One serine stood out in this site, perched at the start of a helix, about where carrier domains typically bear their phosphopantetheine arm. Our target was a carrier domain-containing protein from Persicobacteraceae, and our binder was an antibody Fv. Every structure and outcome here was computed, and no affinity was measured.

The target sequence: MSPYYEKIKSILVGLKVAEDTIRPEADLINDLGLSSVDVVDLIFSIEAAYDLKIPEEEIHNLLTIKDLEAYIKNNVSLYHREH

The starting heavy and light chains: VH: EVQLVESGGGLVQPGGSLRLSCAASGFTSSIYAMHWVRQAPGKGLEWVASIRSNGARTYYADSVKGRFTISADTSKNTAYLQMNSLRAEDTAVYYCARLVQPSRKKLLFKFYWGQGTLVTVSS VL: DIQMTQSPSSLSASVGDRVTITCRASQSILSFLAWYQQKPGKAPKLLIYSASNLQSGVPSRFSGSRSGTDFTLTISSLQPEDFATYYCQQELKAESTFGQGTKVEIK

The two are predicted to dock like this:
């Protein structure tokens, strides 16, 4: 598992998500039982952890753990390439 | 059909205590995001306290910190506001509000409100 | 805490007028702002949630919009039953603060 996946998992465990429900394809609301408020709090924790600014329009498309992981991978790599 | 019913309001002397209840029915989510809002006579709406992250986190307005405690009993689908060391300025109608999940595909924040319970703090 | 600056404090308008009420957040709240209507002696009634979503049963003359940290409630054609006080509330942060309110009076 990637370090990004493991970080997301760590944050979710801190939100009391059952660890055996955490998998890449899990939907944050439907599978993990997060409220919309919890999803937003998760996204802010990710922004802090990786020094990212996730555009608001992208936030509405980050519905699974895999979506979050892919976003981080793509935007951490893109940032380094531009600098 | 969802319902929120506040109870526990009444007349109490300064320095006294009351416990408000907010009983929910018809909500299917196991995740709590709830808050209490109050309105003093002739005044605007004032946020008082919140509970989030399925009860893991609580938040209080500065005016009530150390005196009020928000809590929830998930087995009873009920939130509480314990109010201690009450003051005349705590006189208000107290409303509870609970997060409703209006979409499984969009991040939307929508709160359903109860009808309120009156707290009067007077000698 | 996020401060919600609501304006105006009050306004007078005639039936049929277009009315706008604004709220400015002291920092980003994304789209997570609600608008409420309150009549004397009644509980607040939800009009708009998440900036622009019309609550079920609310007349379509009500709408909400957002530009950055500025939010607007619009009543396209004021009706006699719209005589009330209106509040905005931010819902992003758990310290879920309100604007000061706008009293709408009919001329």
């Amino acid at each position: 598992m990637s370090p990004y996946y493991e970080k997301i998992k760590s944050i979710l465990v801190g939100l009391k998500v059952a660890e055996d429900t955490i998998r890449p394809e899990a939907d944050l609301i439907n599978d993990l039982g997060l409220s919309s408020v919890d999803v937003v709090d998760l996204i802010f924790s990710i922004e802090a952890a990786y020094d990212l600014k996730i555009p608001e329009e992208e936030i509405h498309n980050l519905l699974t753990i895999k979506d979050l992981e892919a976003y981080i991978k793509n935007n951490v790599s893109l940032y380094h390439r531009e600098h | 059909e969802v319902q929120l019913v506040e109870s526990g309001g009444g007349l109490v002397q300064p320095g006294g205590s009351l416990r408000l209840s907010c009983a929910a029915s018809g909500f299917t989510s196991s995740i709590y995001a709830m808050h209490w809002v109050r309105q003093a006579p002739g005044k605007g709406l004032e946020w008082v306290a919140s509970i989030r992250s399925n009860g893991a986190r609580t938040y209080y307005a500065d005016s009530v910190k150390g005196r009020f405690t928000i809590s929830a009993d998930t087995s009873k689908n009920t939130a509480y506001l314990q109010m201690n060391s009450l003051r005349a300025e705590d006189t208000a109608v107290y409303y509870c509000a609970r997060l409703v999940q209006p979409s499984r595909k969009k991040l939307l924040f929508k709160f359903y409100w109860g009808q309120g319970t009156l707290v009067t703090v007077s000698s | 805490d996020i401060q919600m600056t609501q304006s105006p404090s009050s306004l007078s308008a005639s039936v049929g007028d277009r009315v706008t009420i604004t709220c400015r957040a002291s920092q980003s709240i994304l789209s997570f702002l609600a608008w409420y209507q309150q009549k004397p002696g009644k509980a607040p009634k939800l009009l708009i949630y998440s900036a622009s979503n019309l609550q079920s049963g609310v007349p379509s003359r009500f709408s909400g919009s957002r530009s950055g940290t500025d939010f607007t409630l619009t009543i396209s054609s004021l009706q006699p039953e719209d005589f009330a006080t209106y509040y905005c509330q931010q819902e992003l942060k758990a310290e879920s603060t309100f604007g000061q309110g706008t009293k709408v009076e009919i001329k």

Numbering ran sequentially along each chain. That serine was the target's S36, and at the start heavy Q101 hydrogen-bonded to it. Heavy L107 and F109 lay against the same helix, while light R66 formed a salt bridge with target E56.

Trial 1 made the changes light S31→F and light E91→Q, and the predicted consequence for binding was a gain. In CDR-L1, the serine had only grazed target E56, whereas the phenylalanine covered E56, I59 and H60, plausibly burying more surface. In CDR-L3, Q91 gained a backbone hydrogen bond to target S36. The pose also shifted, with heavy R52 reaching target D38 and heavy Q101 losing its bond to S36. This became the current lead.

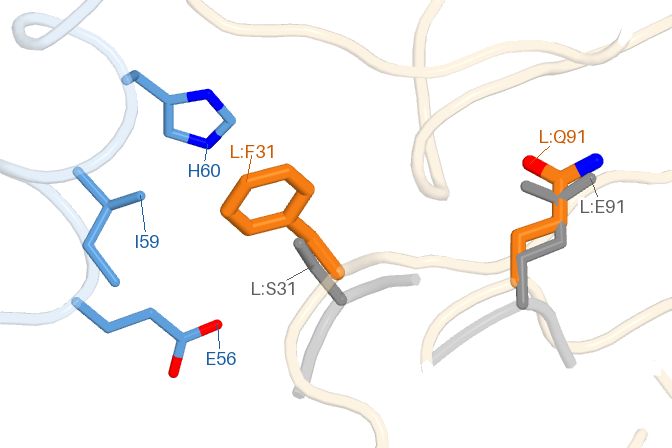
Light S31→F and E91→Q near target E56, I59 and H60, with the old binder laid onto the new pose, old side chains gray, new ones orange and target residues blue. The close-ups each come from a single predicted structure, whose polar contacts are dashed; the text follows the consensus of the predictions, so the two can differ.

In trial 2, heavy S53→T with heavy R104→Y greatly weakened predicted binding. S53, in CDR-H2, had rested against target K16, and R104, in CDR-H3, had brushed L63. The variant could not be placed reliably, so there were no new contacts to explain the loss.

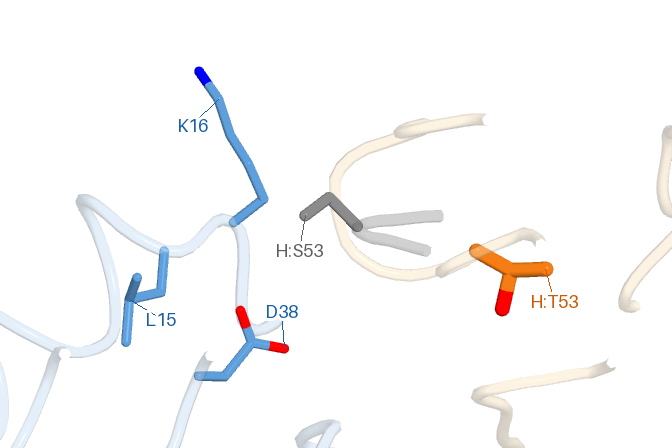
Heavy S53→T, overlaid on the earlier pose, near target L15, K16 and D38.

In trial 3, when the binder took on heavy K106→M and light K93→L, the modelled result was a loss of binding. Methionine lay against target H60 just as lysine had, and light 93 traded a faint touch on S36 for one on V37. Two positive charges were gone, but the contacts offered no clear explanation.

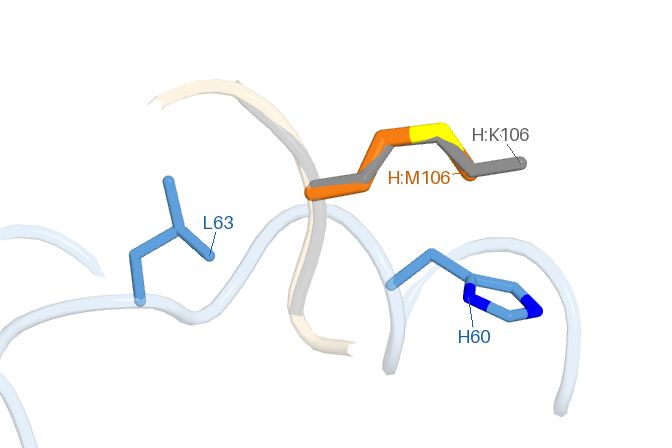
Heavy K106→M beside target H60 and L63.

Trial 4 paired heavy S29→Q with light F32→N, and the computed consequence was a large loss. S29, in CDR-H1, had hydrogen-bonded to the backbone of target N30, and light F32 had covered S36 and V40. No dependable pose emerged. A longer donor may have fitted poorly, or asparagine may have left the valine uncovered.

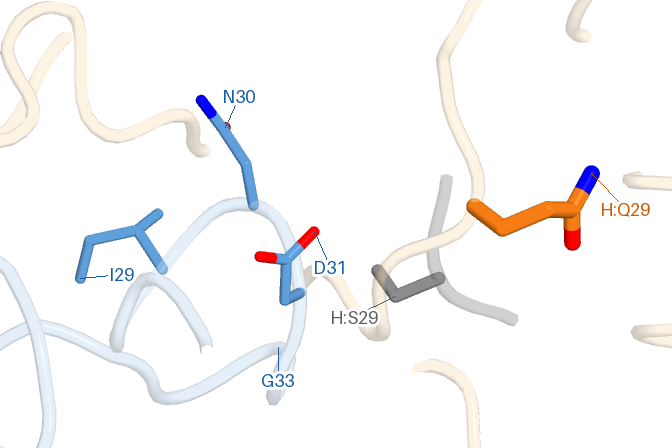
Heavy S29→Q, overlaid on the earlier pose, near target I29, N30, D31 and G33.

In trial 5, heavy S29→G with heavy R104→Y sharply weakened predicted binding. Glycine removed the hydroxyl that had reached target N30, and tyrosine replaced a charge at the rim near L63. With the pose uncertain, either could have been responsible.

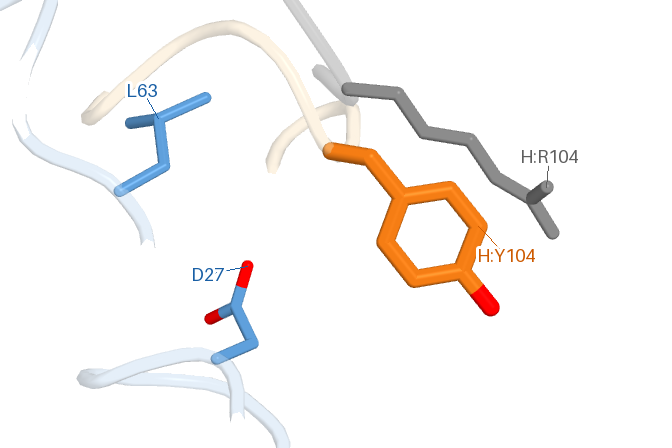
Heavy R104→Y near target D27 and L63.

In trial 6, once the binder took on heavy Y32→W and light F32→Y, the expected result was much poorer binding. Heavy Y32 had bonded to the backbone of target L15 and leaned on G33 and L34. Light F32 had faced S36 and V40. Both rings grew, perhaps beyond the available room, and the model settled on no clear arrangement.

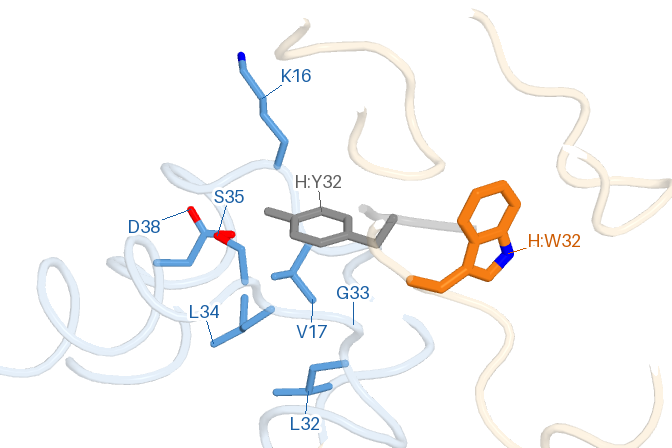
Heavy Y32→W, overlaid on the earlier pose, near target K16, V17 and L32 through S35.

Trial 7 brought heavy A33→Q and heavy F109→W, with a steep predicted loss. A33 had skimmed target G33 and S35, while F109 had nestled against I29, S36 and V39. No reliable complex formed in the model. A buried amide or an oversized ring were both possible causes.

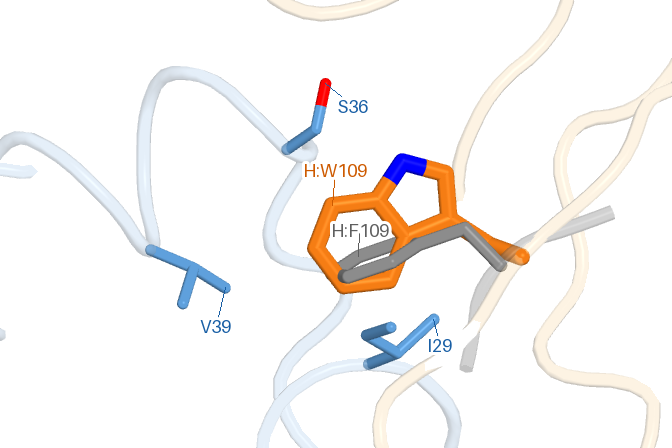
Heavy F109→W beside target I29, S36 and V39.

In trial 8, heavy A33→F with heavy V100→Y strengthened predicted binding. Both smaller residues had hardly reached the target. Now F33 sat against target S35 and Y100 against N30, suggesting that flat rings suited this loop's surface. Heavy R52 also gained hydrogen bonds to the backbone of target L15 and K16, although heavy S29 lost one to N30. The pair was carried forward into the current lead.

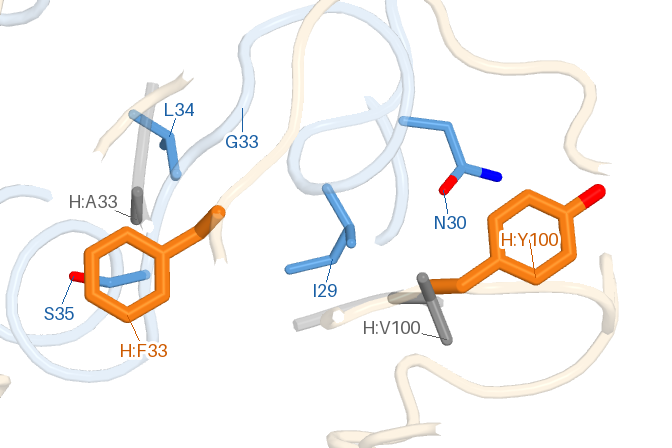
Heavy A33→F and V100→Y along target I29, N30, G33, L34 and S35.

In trial 9, with heavy L107→F and light F31→S, the modelled result was a loss of binding. The leucine had fitted among target I29, H60 and L63, with its backbone bonded to H60. Phenylalanine only grazed H60 and L63, perhaps being too bulky to settle there. Light S31 made hydrogen bonds to target E56 and H60 but gave up the ring's contact with I59.

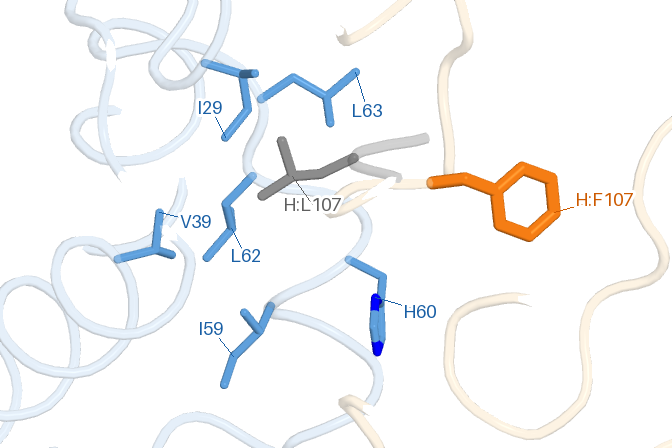
Heavy L107→F near target I29, I59, H60 and L63.

Trial 10 combined heavy R57→P and heavy R104→Y, and the computed consequence was a loss. Proline removed an awkward positive charge beside target K16, but also the contact with it. In the current lead, R104 formed a salt bridge with target D27, whereas tyrosine merely brushed L63. Losing that bridge may have outweighed any relief from repulsion.

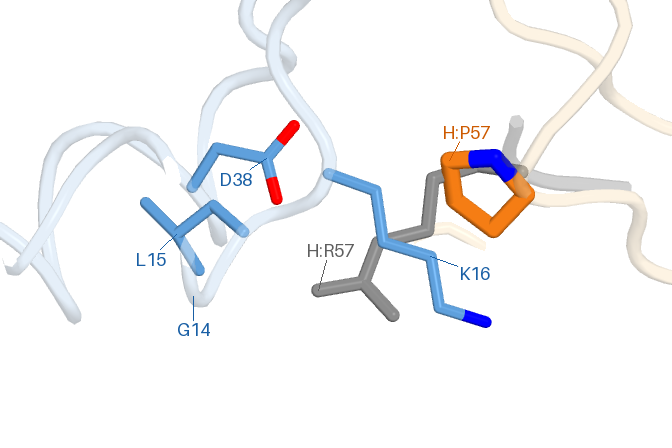
Heavy R57→P near target G14, L15, K16 and D38.

In trial 11, heavy F33→A with light Q91→E weakened predicted binding. Alanine gave up the contact with target S35, while glutamate kept the backbone bond to S36. That pointed toward the missing ring, though the restored negative charge could also have contributed.

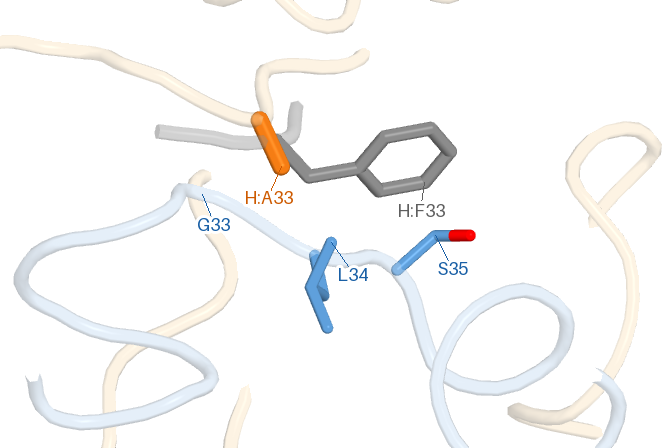
Heavy F33→A beside target G33, L34 and S35.

In trial 12, when the binder took on heavy F33→E and light F31→S, the expected result was far weaker binding. One ring had covered target S35, and the other E56, I59 and H60. Without them no trustworthy pose appeared. Glutamate was plausibly a poor neighbor for a loop flanked by aspartates.

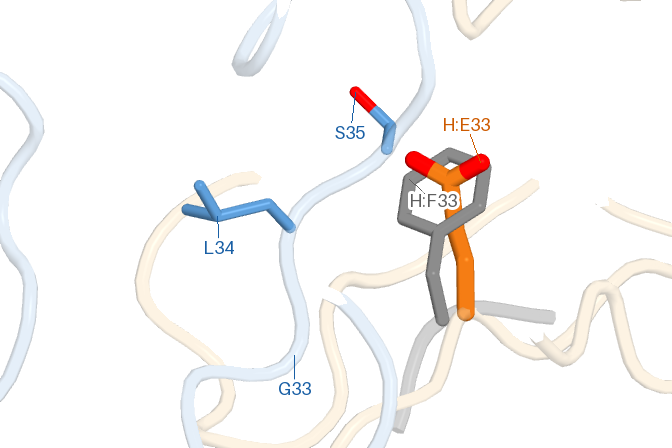
Heavy F33→E, overlaid on the earlier pose, near target G33, L34 and S35.

Trial 13 introduced heavy Y32→F and heavy L107→H, and the predicted consequence was a gain. Heavy 32 only skimmed target G33, before and after. Histidine kept the leucine's contacts, reached target L28, and added hydrogen bonds to D27 and the backbone of L63. A compact polar ring seemed to suit this greasy pocket with a polar rim, though it was not tested alone. Heavy N54 also gained contacts with target V17 and A18. This became the current lead.

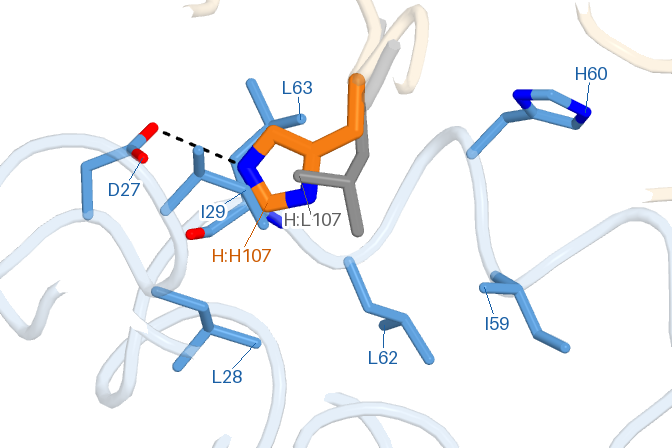
Heavy L107→H among target D27, L28, I29, H60 and L63.

In trial 14, heavy S29→Y with heavy R57→Y greatly weakened predicted binding. Y29 lost the serine's bond to the backbone of target N30 and only grazed D31, while position 57 remained marginal near L15. Heavy N54 also lost its hold on target V17, A18 and T21, which new contacts elsewhere apparently could not offset.

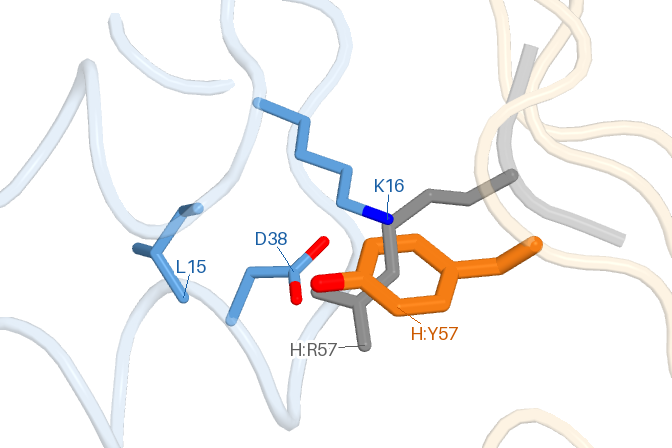
Heavy R57→Y near target L15, K16 and D38.

In trial 15, with heavy R52→A and heavy H107→L, the modelled result was a large loss of binding. Arginine had bonded to the backbone of target L15 and K16 and paired with D38, and alanine did none of this. Leucine surrendered the bonds to target D27 and L63. Since leucine had served in earlier leads, I suspected the missing arginine mattered more.

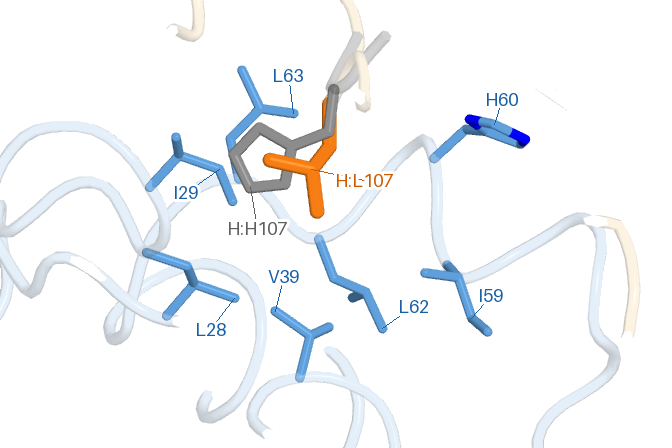
Heavy H107→L near target L28, I29, H60 and L63.

Trial 16 made heavy F33→E and heavy F109→Y, and the computed consequence was a large loss. F33 had covered target S35, and F109 had sat among I29, V39 and I59. The variant could not be placed with confidence. A charge on the loop or a hydroxyl in that hydrophobic patch could each have been costly.

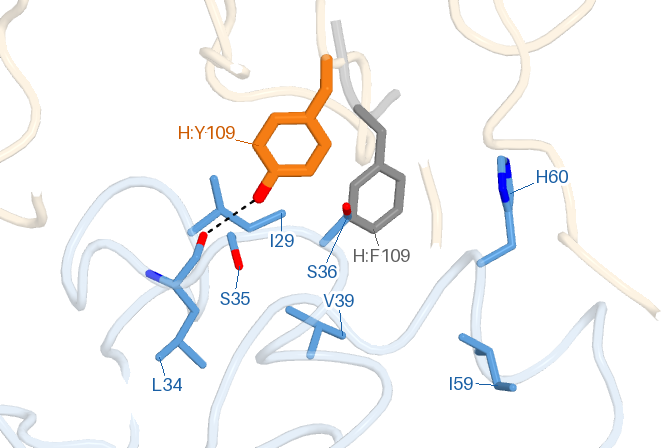
Heavy F109→Y near target I29, S36, V39 and I59.

So the best design overall came from trial 13, carrying heavy Y32→F, A33→F, V100→Y and L107→H, plus light S31→F and E91→Q. It was predicted to bind far better than the start, with a confidently modelled interface.

Its sequence: VH: EVQLVESGGGLVQPGGSLRLSCAASGFTSSIFFMHWVRQAPGKGLEWVASIRSNGARTYYADSVKGRFTISADTSKNTAYLQMNSLRAEDTAVYYCARLYQPSRKKHLFKFYWGQGTLVTVSS VL: DIQMTQSPSSLSASVGDRVTITCRASQSILFFLAWYQQKPGKAPKLLIYSASNLQSGVPSRFSGSRSGTDFTLTISSLQPEDFATYYCQQQLKAESTFGQGTKVEIK

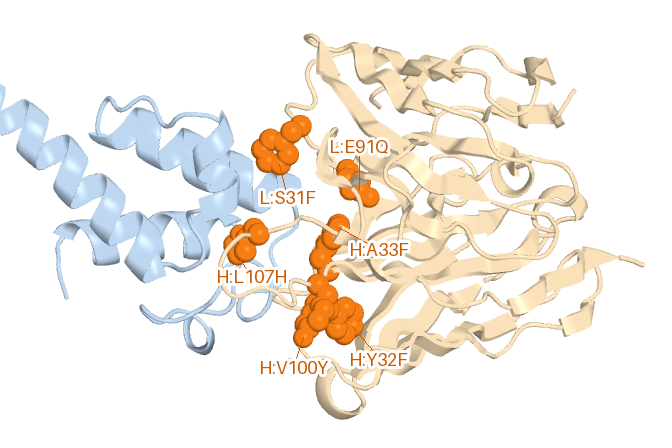
The final complex, with the target pale blue, the binder pale orange and side chains that differ from the start as orange spheres.

What, then, did this target want? The predictions favored aromatic cover: heavy F33 over target S35, heavy Y100 over N30, and light F31 across E56, I59 and H60. They favored plain phenylalanines on the hydrophobic patches, with heavy F109 against target I29, V39 and I59, and light F32 against V40. They also favored well-placed polar groups: heavy H107 between target D27 and L63, heavy R52 at D38 and the neighboring backbone, and a small serine at heavy 29 beside N30. Heavy N54 and light R66, never varied, held the edges.

The predictions disfavored glutamate or glutamine at heavy 33, tyrosine at heavy 104, phenylalanine at heavy 107, and larger rings at heavy 109 or light 32. Because every change came with a partner, each of these preferences remained an inference.